Redesigning a nanobody against a Variovorax DUF1653 protein

The target was a DUF1653 domain-containing protein from an unclassified Variovorax, possibly just one domain of it: MLTAVPTYFRHTDGGIYALTCFGKHTEDASNVVVYRHVWPFEPDTWVRPASEWLSRFKHIPEAEVIKALKGDREAAQAAITAAKAKRRAAAASQ

The starting binder was a nanobody of 113 residues, numbered here sequentially along the chain: EVQLVESGGGVVQPGGSLRLSCVASRITSNSLMMAWYRQTPGNQRDWLATIHLGVNTDYADSVKGRFTVSRDNAKNTVYLQMNSLRPEDTALYYCRDQPGQYWGQGTLVTVSS

Predicted complex (target, then binder):
């Protein structure tokens, strides 16, 4: 009987992700983190530099994930899309 | 297979201190991110602290300022320094690579009032 609960994190833009594993990039042996999207967009698997994890993601308890899943998915998607656009516009003005 | 062995538990008085150790049999990429949890009977394991890349740390609100996670890479050992202990800190304490799914036996901490 398997009873493992995923380790969940919330990205600074508001999305919820589950941590899958760490690994090495074959080209340069740099450390990477593998993670998957949980809420509010489509599930998918992502990779980023491991050094960026705690600057972008904060651990959240499963209870917070359960609460989010009961919420308005489209509103959450819109809020995150707006947050990403605002961040990208700020970065482009530099 | 990575085996994680927790140690350093014991009985202490309220206000006391204790240092827990977590030794890994092997280091893998998952070992980049190590975490401490605790569990009381009848409850889920609660996350307490994370150490990432040896220096970046994060803590649950319930232990901030009292607990400190640290790591000695030469010894493949992660520590949890617990200060100002309270009876509600009584629990079975576990360490784990944070992406992992398997639990060891844990180490028991009892804070007697």
């Amino acid at each position: 009987m398997l009873t493992a609960v995923p380790t969940y994190f919330r990205h600074t833009d508001g999305g919820i992700y589950a941590l899958t594993c760490f690994g090495k990039h074959t080209e340069d042996a740099s450390n990477v983190v593998v993670y998957r999207h949980v809420w509010p967009f489509e599930p998918d698997t992502w990779v980023r530099p491991a050094s960026e994890w705690l600057s972008r993601f904060k651990h959240i308890p499963e209870a917070e994930v359960i609460k989010a899943l009961k919420g308005d998915r489209e509103a959450a998607q819109a809020a995150i899309t707006a947050a990403k656009a605002k961040r990208r516009a700020a970065a482009a003005s530099q | 297979e990575v085996q994680l062995v927790e140690s350093g538990g014991g009985v202490v008085q309220p206000g006391g201190s204790l240092r827990l150790s977590c030794v890994a049999s092997r280091i893998t990429s998952n070992s980049l991110m190590m975490a401490w949890y605790r569990q009381t009977p009848g409850n889920q394991r609660d996350w307490l602290a994370t150490i990432h890349l040896g220096v970046n740390t994060d803590y649950a609100d319930s232990v901030k300022g009292r607990f400190t996670v640290s790591r000695d890479n030469a010894k493949n050992t992660v520590y949890l320094q617990m200060n100002s202990l309270r009876p509600e800190d009584t629990a079975l304490y576990y360490c784990r690579d944070q992406p992992g799914q398997y639990w060891g036996q844990g180490t028991l901490v009892t804070v007697s009032s």

The site combined target strand residues, including Thr7, Phe9, Leu19, Phe22, Asn31, Lys58 and His59, with helical Ala50, Ser51, Trp53 and Leu54. At the start, the binder's CDR1 loop lay over target Phe22, CDR2 met the helical residues and target Lys58, and CDR3 reached target Thr7 and Leu19. Every structure and outcome here came from a prediction model, and none from an assay. Each candidate was made by swapping binder residues in the running best and was compared with it.

1. The first candidate combined H52M and G54S in CDR2, and predicted binding was far weaker. Binder His52 had rested against target Phe22, Ala50 and Leu54, with a hydrogen bond to the Ala50 backbone, while binder Gly54 had made no lasting contact. The model could not place the new candidate reliably, leaving the cause open. The starting design remained the running best.

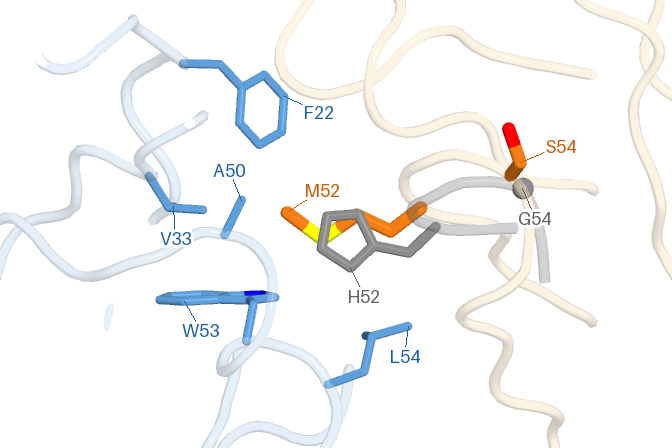
H52M and G54S near target Phe22, Ala50, Trp53 and Leu54, with old side chains gray, new ones orange and target residues blue. The close-ups each come from a single predicted structure, whose polar contacts are dashed; some don't hold up in repeat predictions, and the text doesn't count them.

2. H52M came next with V55G in CDR2 and G99 replacing proline (P99G) in CDR3, and computed binding went up. Binder Met52 gave up the histidine's hydrogen bond and settled against target Trp53 and Leu54, a plausible home for a flexible, nonpolar chain. Binder position 55 stayed out of contact, and Gly99 lost most of the proline's hold on target Leu19, Cys21 and Phe22. Binder Ser29 and Asn30 also lost contacts, while framework Tyr37 gained a hydrogen bond to target His59. All three swaps were carried forward, with none isolated as the cause. In hindsight, either Ser54 had hurt the first candidate or Met52 needed these glycines.

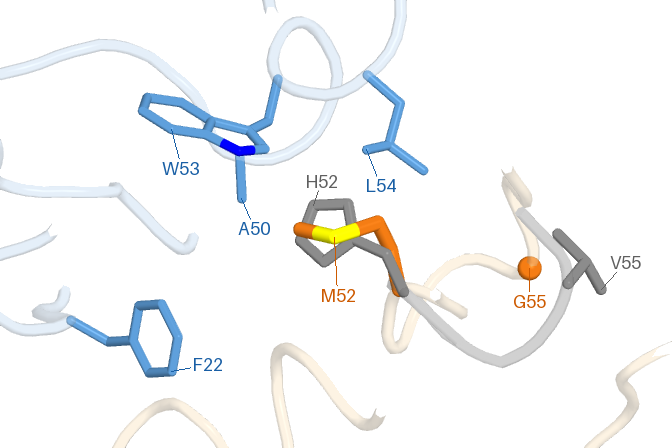
H52M and V55G beside target Phe22, Ala50, Trp53 and Leu54.

3. With M33F in CDR1 and N56D in CDR2, predicted affinity fell sharply. Binder Met33 had nestled against target Phe22 and Trp53, and binder Asn56 had grazed target Ser51 and Leu54. No trustworthy complex emerged. A rigid ring may have fitted poorly among the target's aromatics, though the new charge could also have mattered.

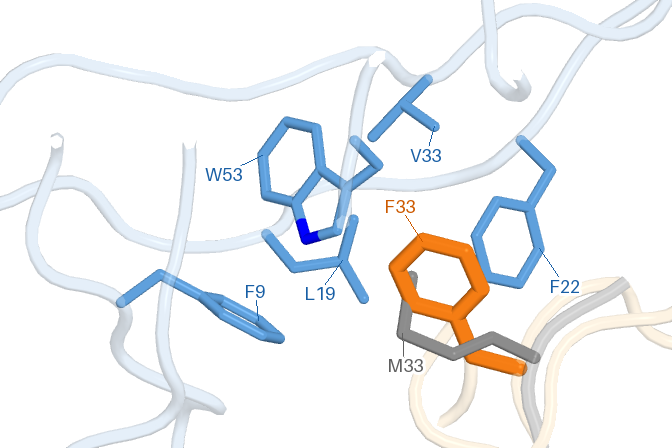
M33F among target Phe9, Leu19, Phe22 and Trp53.

4. Pairing L32V in CDR1 with D58I in CDR2 made the nanobody far less likely to bind, by the model. Binder Leu32 had touched target Phe22, Asn31 and Ala50, and binder Asp58 had formed a salt bridge with target Lys58. Valine has less reach and isoleucine cannot pair with a charge, but without a dependable pose either explanation was only an inference.

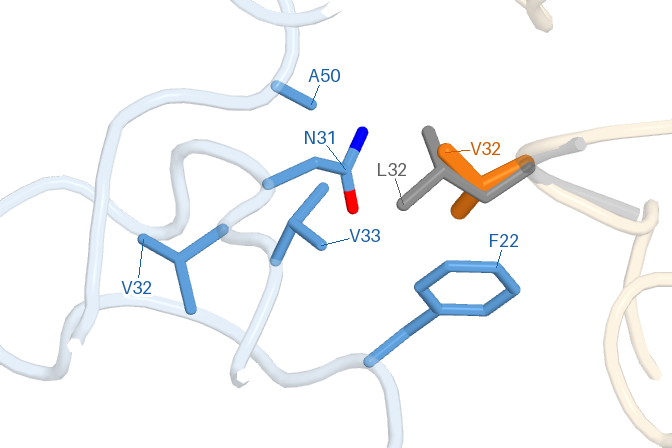
L32V, laid onto the earlier design's pose, near target Phe22, Asn31 and Ala50.

5. L53N and Y59F, both in CDR2, left predicted binding about the same. Binder residue 53 only brushed target Asn31, before and after. Binder residue 59 held target Lys58 through a backbone hydrogen bond, which did not require tyrosine's hydroxyl. Neither swap was kept.

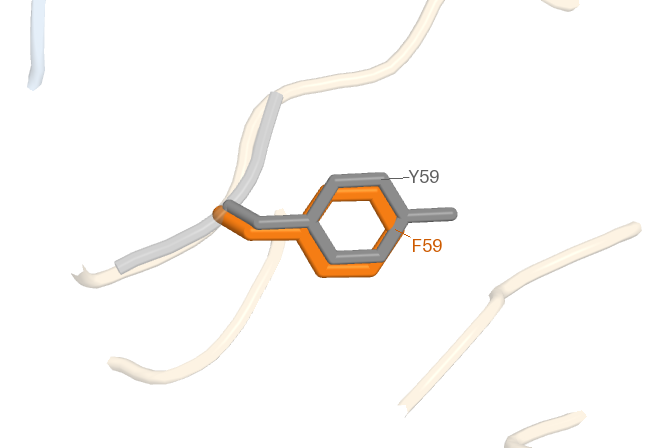
Y59F, with no target residue close enough to be drawn.

6. A candidate carrying N30Q, M52L and Q101G, one in each CDR, was predicted to bind much more weakly. Binder Leu52 still met target Leu54 but no longer reached Trp53. Binder position 30 had no lasting contact either way, and Gly101 lost only a faint touch on target Val5. The missing tryptophan contact seemed the likeliest cost.

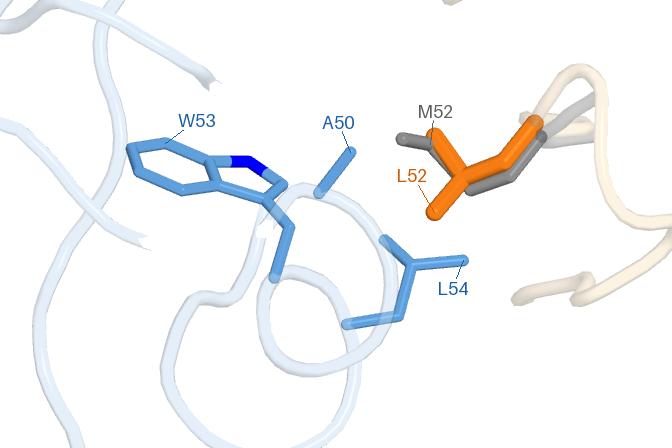
M52L beside target Ala50, Trp53 and Leu54.

7. When M52L was joined by R96L in CDR3, computed binding went down. Binder Leu52 again fell short of target Trp53, and Leu96 could not reproduce the arginine's hydrogen bonds to target Thr7 and the Val5 backbone. Binder Gln98 picked up a hydrogen bond to Thr7 and contact with Phe22, perhaps softening the loss.

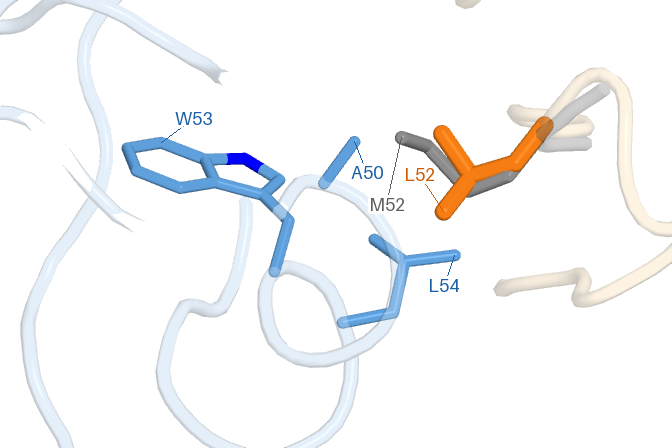
M52L with target Ala50, Trp53 and Leu54.

8. The CDR3 swaps Q98Y and G99A brought no real change in predicted affinity. Binder Tyr98 turned glancing contacts into firmer ones with target Thr7, Leu19 and Phe22, and Ala99 also leaned on Phe22. Meanwhile, binder Arg96 lost its bond to the target Val5 backbone and Asp58 sat less closely against target Lys58. Gains and losses may have cancelled, and the running best stayed.

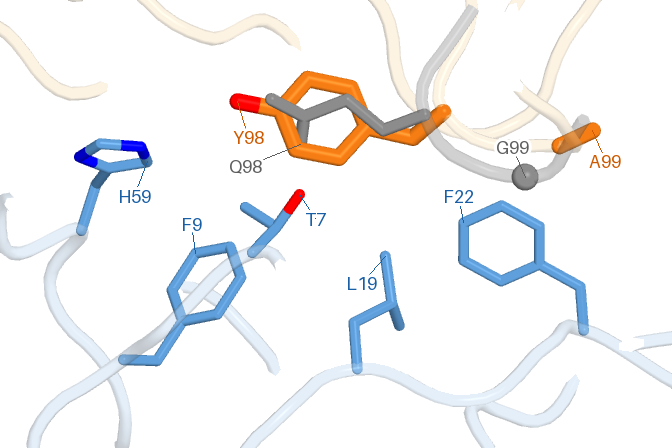
Q98Y and G99A facing target Thr7, Leu19 and Phe22.

9. Predicted binding was much weaker with L53T and N56R in CDR2. Binder Thr53 lost a light touch on target Asn31, but Arg56 hydrogen-bonded to the backbone of target Ser51 and Trp53 and lay along Leu54 and Ser55. Other contacts shifted both ways, with binder Leu32 leaving target Ala50 and Tyr37 releasing target His59. The long arginine may have nudged the nanobody out of position, despite its new bonds.

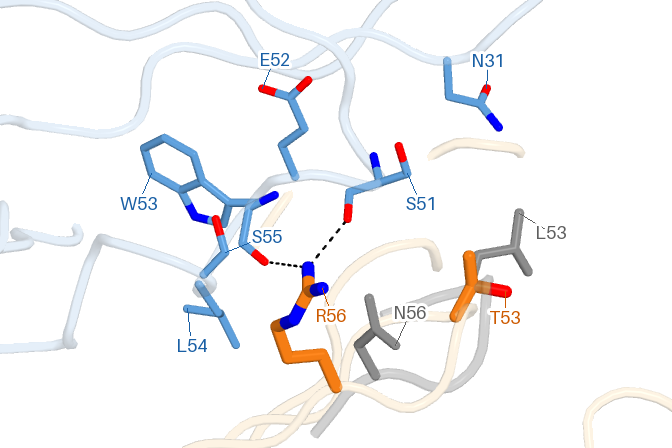
N56R and L53T near target Asn31, Ser51, Trp53, Leu54 and Ser55.

10. Combining L32D in CDR1 with N56R and T57S in CDR2 sent computed binding far down. Binder Asp32 gained a hydrogen bond to target Asn31, but lost Ala50 and set a charge against Phe22, where shedding water would probably be costly. Binder Arg56 again lay along target Leu54 and Ser55, and residue 57 still just skimmed Leu54. Aspartate and arginine both remained suspects.

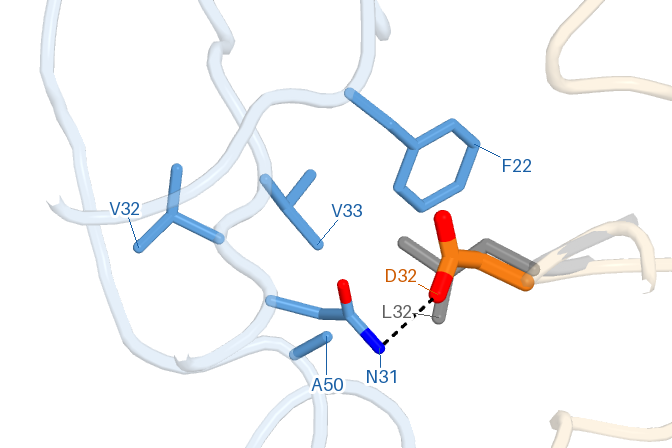
L32D beside target Phe22, Asn31 and Ala50.

11. M33D, T57V and R96A, spread across the three CDRs, gave a steep fall in predicted affinity. The model found no convincing arrangement. The swaps put a charge where binder Met33 had met target Phe22 and Trp53, and removed the binder Arg96 side chain that had bonded to target Val5 and Thr7. Either seemed more consequential than altering binder Thr57, which had scarcely reached target Leu54.

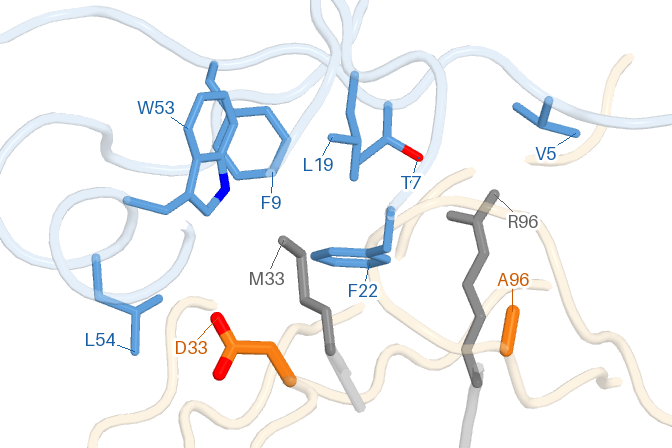
M33D and R96A with target Val5, Thr7, Phe9, Phe22 and Trp53.

12. With M52L in CDR2 and G99S in CDR3, the nanobody was far less likely to bind, by the model. Binder Met52 had bridged target Trp53 and Leu54, whereas Gly99 had only grazed target Phe22. The new pose was too uncertain to read, but leucine at 52 had now accompanied a loss with three different sets of partners.

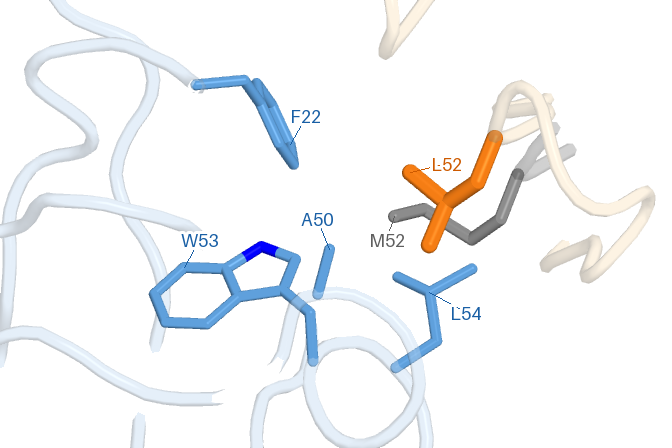
M52L near target Phe22, Ala50, Trp53 and Leu54.

13. L32I in CDR1 and Y59R in CDR2 produced a candidate predicted to bind more tightly. Binder Ile32 kept target Phe22 and Asn31 but let go of Ala50, and Arg59 lost the backbone bond to target Lys58. Binder Met33 gained contact with target Phe9 and Gln98 bonded to target Thr7, while Tyr37 lost its bond to target His59. A better seating of CDR1 on the aromatics was one possible reason. Both swaps entered the running best.

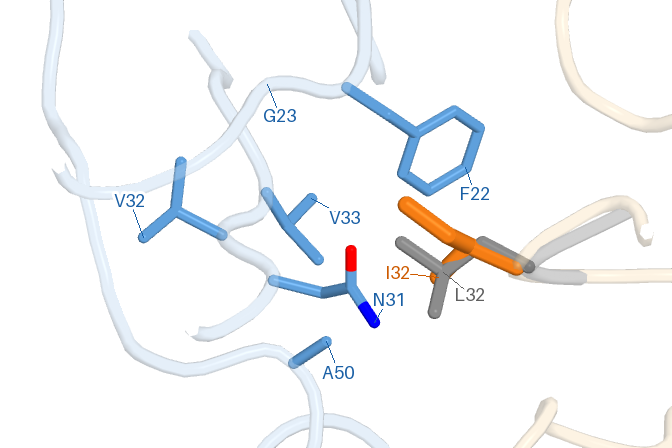
L32I against target Phe22, Asn31 and Ala50.

14. After R59F in CDR2 and G100D in CDR3, predicted affinity rose. Binder Phe59 restored the backbone hydrogen bond to target Lys58, and removing a positive charge near that lysine may also have helped. Binder Asp100, like the glycine, made no lasting contact, and Arg96 lost its bonds to target Val5 and Thr7, so those appeared dispensable. Both swaps were carried forward.

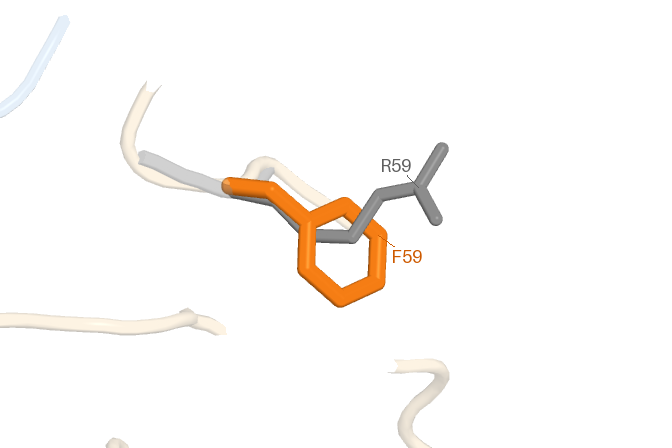
R59F, with no target residue near enough to be shown.

15. Computed binding dropped a long way with M33F in CDR1 and M52V in CDR2. Together, the binder's two methionines had covered target Phe9, Phe22, Ala50, Trp53 and Leu54. With a bulky ring and a short, branched chain in their places, the model could not settle on a complex. Poor fit was a reasonable guess for either swap.

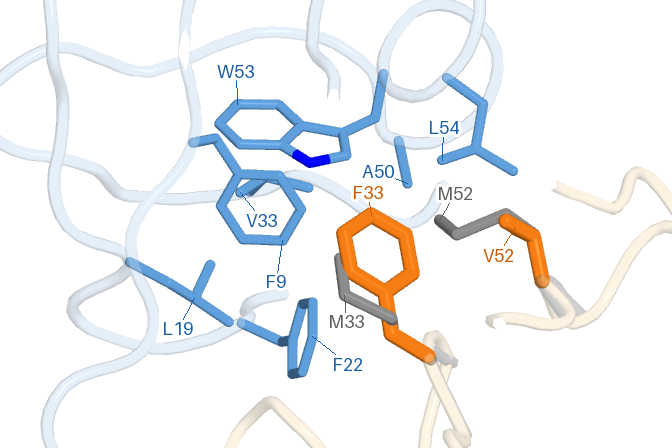
M33F and M52V amid target Phe9, Phe22, Ala50, Trp53 and Leu54.

16. F59S in CDR2 with R96Y in CDR3 made predicted binding weaker. Binder Ser59 lost the backbone bond to target Lys58, perhaps because a small side chain supported that stretch less well. Binder Tyr96 traded a light touch on target Thr7 for contact and a hydrogen bond with Val5, and binder Arg45, Tyr94 and Trp103 met target Leu2. These additions at the target's N-terminus did not deliver a net gain.

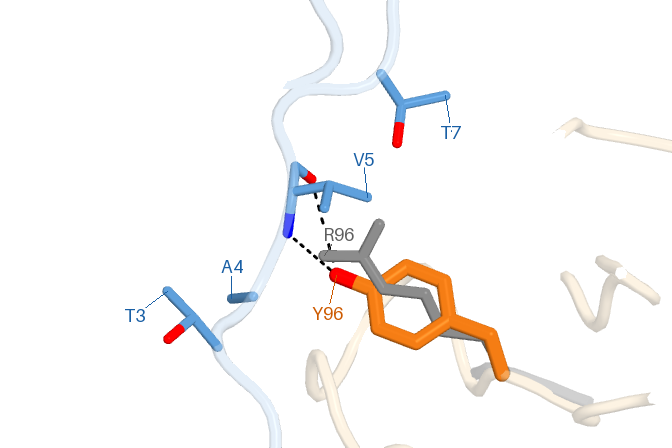
R96Y near target Thr3, Ala4, Val5 and Thr7.

17. D100S and Q101G in CDR3 left computed binding essentially level. Both binder positions went from no lasting contact to brushing target Ala4, and binder Arg96 recovered its bonds to target Val5 and Thr7. This suggested that neither those bonds nor the charge at 100 was decisive. The running best was unchanged.

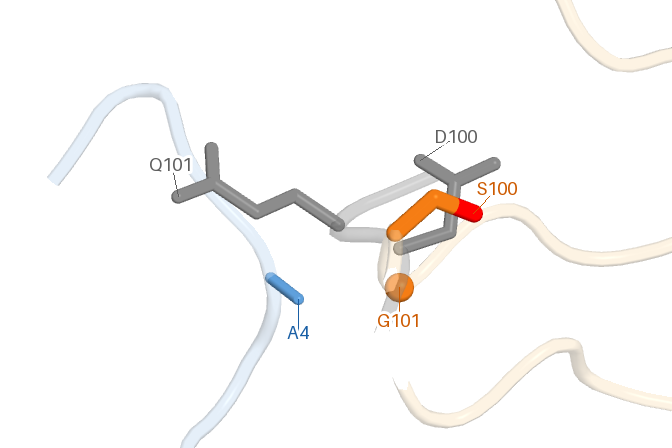
Q101G and D100S near target Ala4.

18. With I32L in CDR1 and D58S in CDR2, the candidate was predicted to bind more weakly. Binder Leu32 regained target Ala50, but Ser58 kept only target Leu54 and lost the salt bridge to Lys58. Binder Phe59 lost its backbone bond to that lysine too. Releasing the lysine probably hurt, although undoing the isoleucine may have contributed.

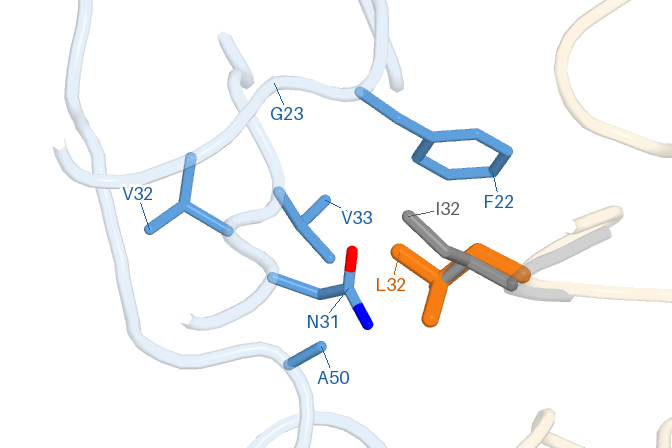
I32L beside target Phe22, Asn31 and Ala50.

19. The CDR2 pair M52I and L53M caused a large fall in predicted affinity. Binder Ile52 retained target Leu54 but lost Ala50 and Trp53, while binder Met53 grazed target Asn31 just as leucine had. Once more, a branched chain at 52 seemed unable to match methionine's reach.

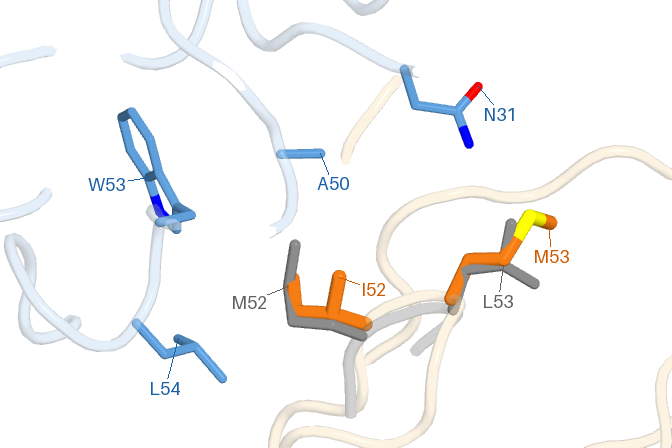
M52I and L53M near target Asn31, Ala50, Trp53 and Leu54.

The best design overall was candidate 14, carrying L32I, H52M, V55G, Y59F, P99G and G100D relative to the start. Its predicted binding was far stronger, and its interface was modelled with confidence: EVQLVESGGGVVQPGGSLRLSCVASRITSNSIMMAWYRQTPGNQRDWLATIMLGGNTDFADSVKGRFTVSRDNAKNTVYLQMNSLRPEDTALYYCRDQGDQYWGQGTLVTVSS

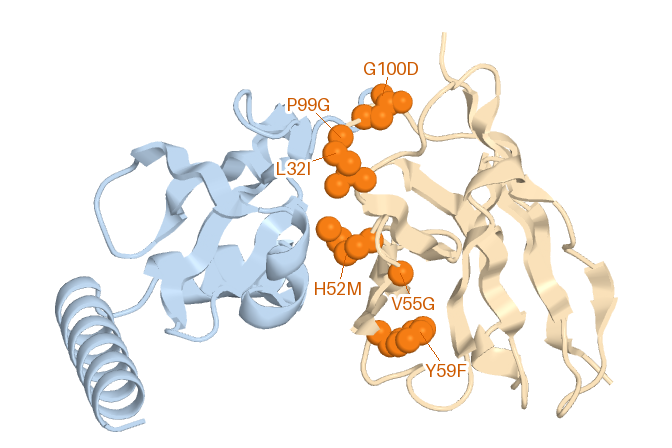
The whole final complex, with the target pale blue, the binder pale orange and side chains differing from the start as orange spheres.

The predictions favored a nonpolar center, though every swap was tested alongside others. Binder Met33 lay against target Phe9, Phe22 and Trp53, and Met52 against target Ala50, Trp53 and Leu54, both suggesting a preference for long, flexible, unbranched chains. Beside them, isoleucine at binder position 32 covered target Phe22 and Asn31, where leucine was also accommodated.

At the rim, the model favored an acid at binder position 58 to pair with target Lys58, and an aromatic residue at 59, whose backbone bonded to the same lysine. Framework Tyr37 and Trp47 met target His59, and binder Gln98 hydrogen-bonded to target Thr7. The rest of CDR3 appeared more tolerant.

The predictions argued against branched chains at binder position 52, phenylalanine or aspartate at 33, valine or aspartate at 32, arginine at 56, and losing the acid at 58. Extra contacts at the edges did not by themselves raise computed binding, and the designs that fared best kept both the methionine core and the salt bridge.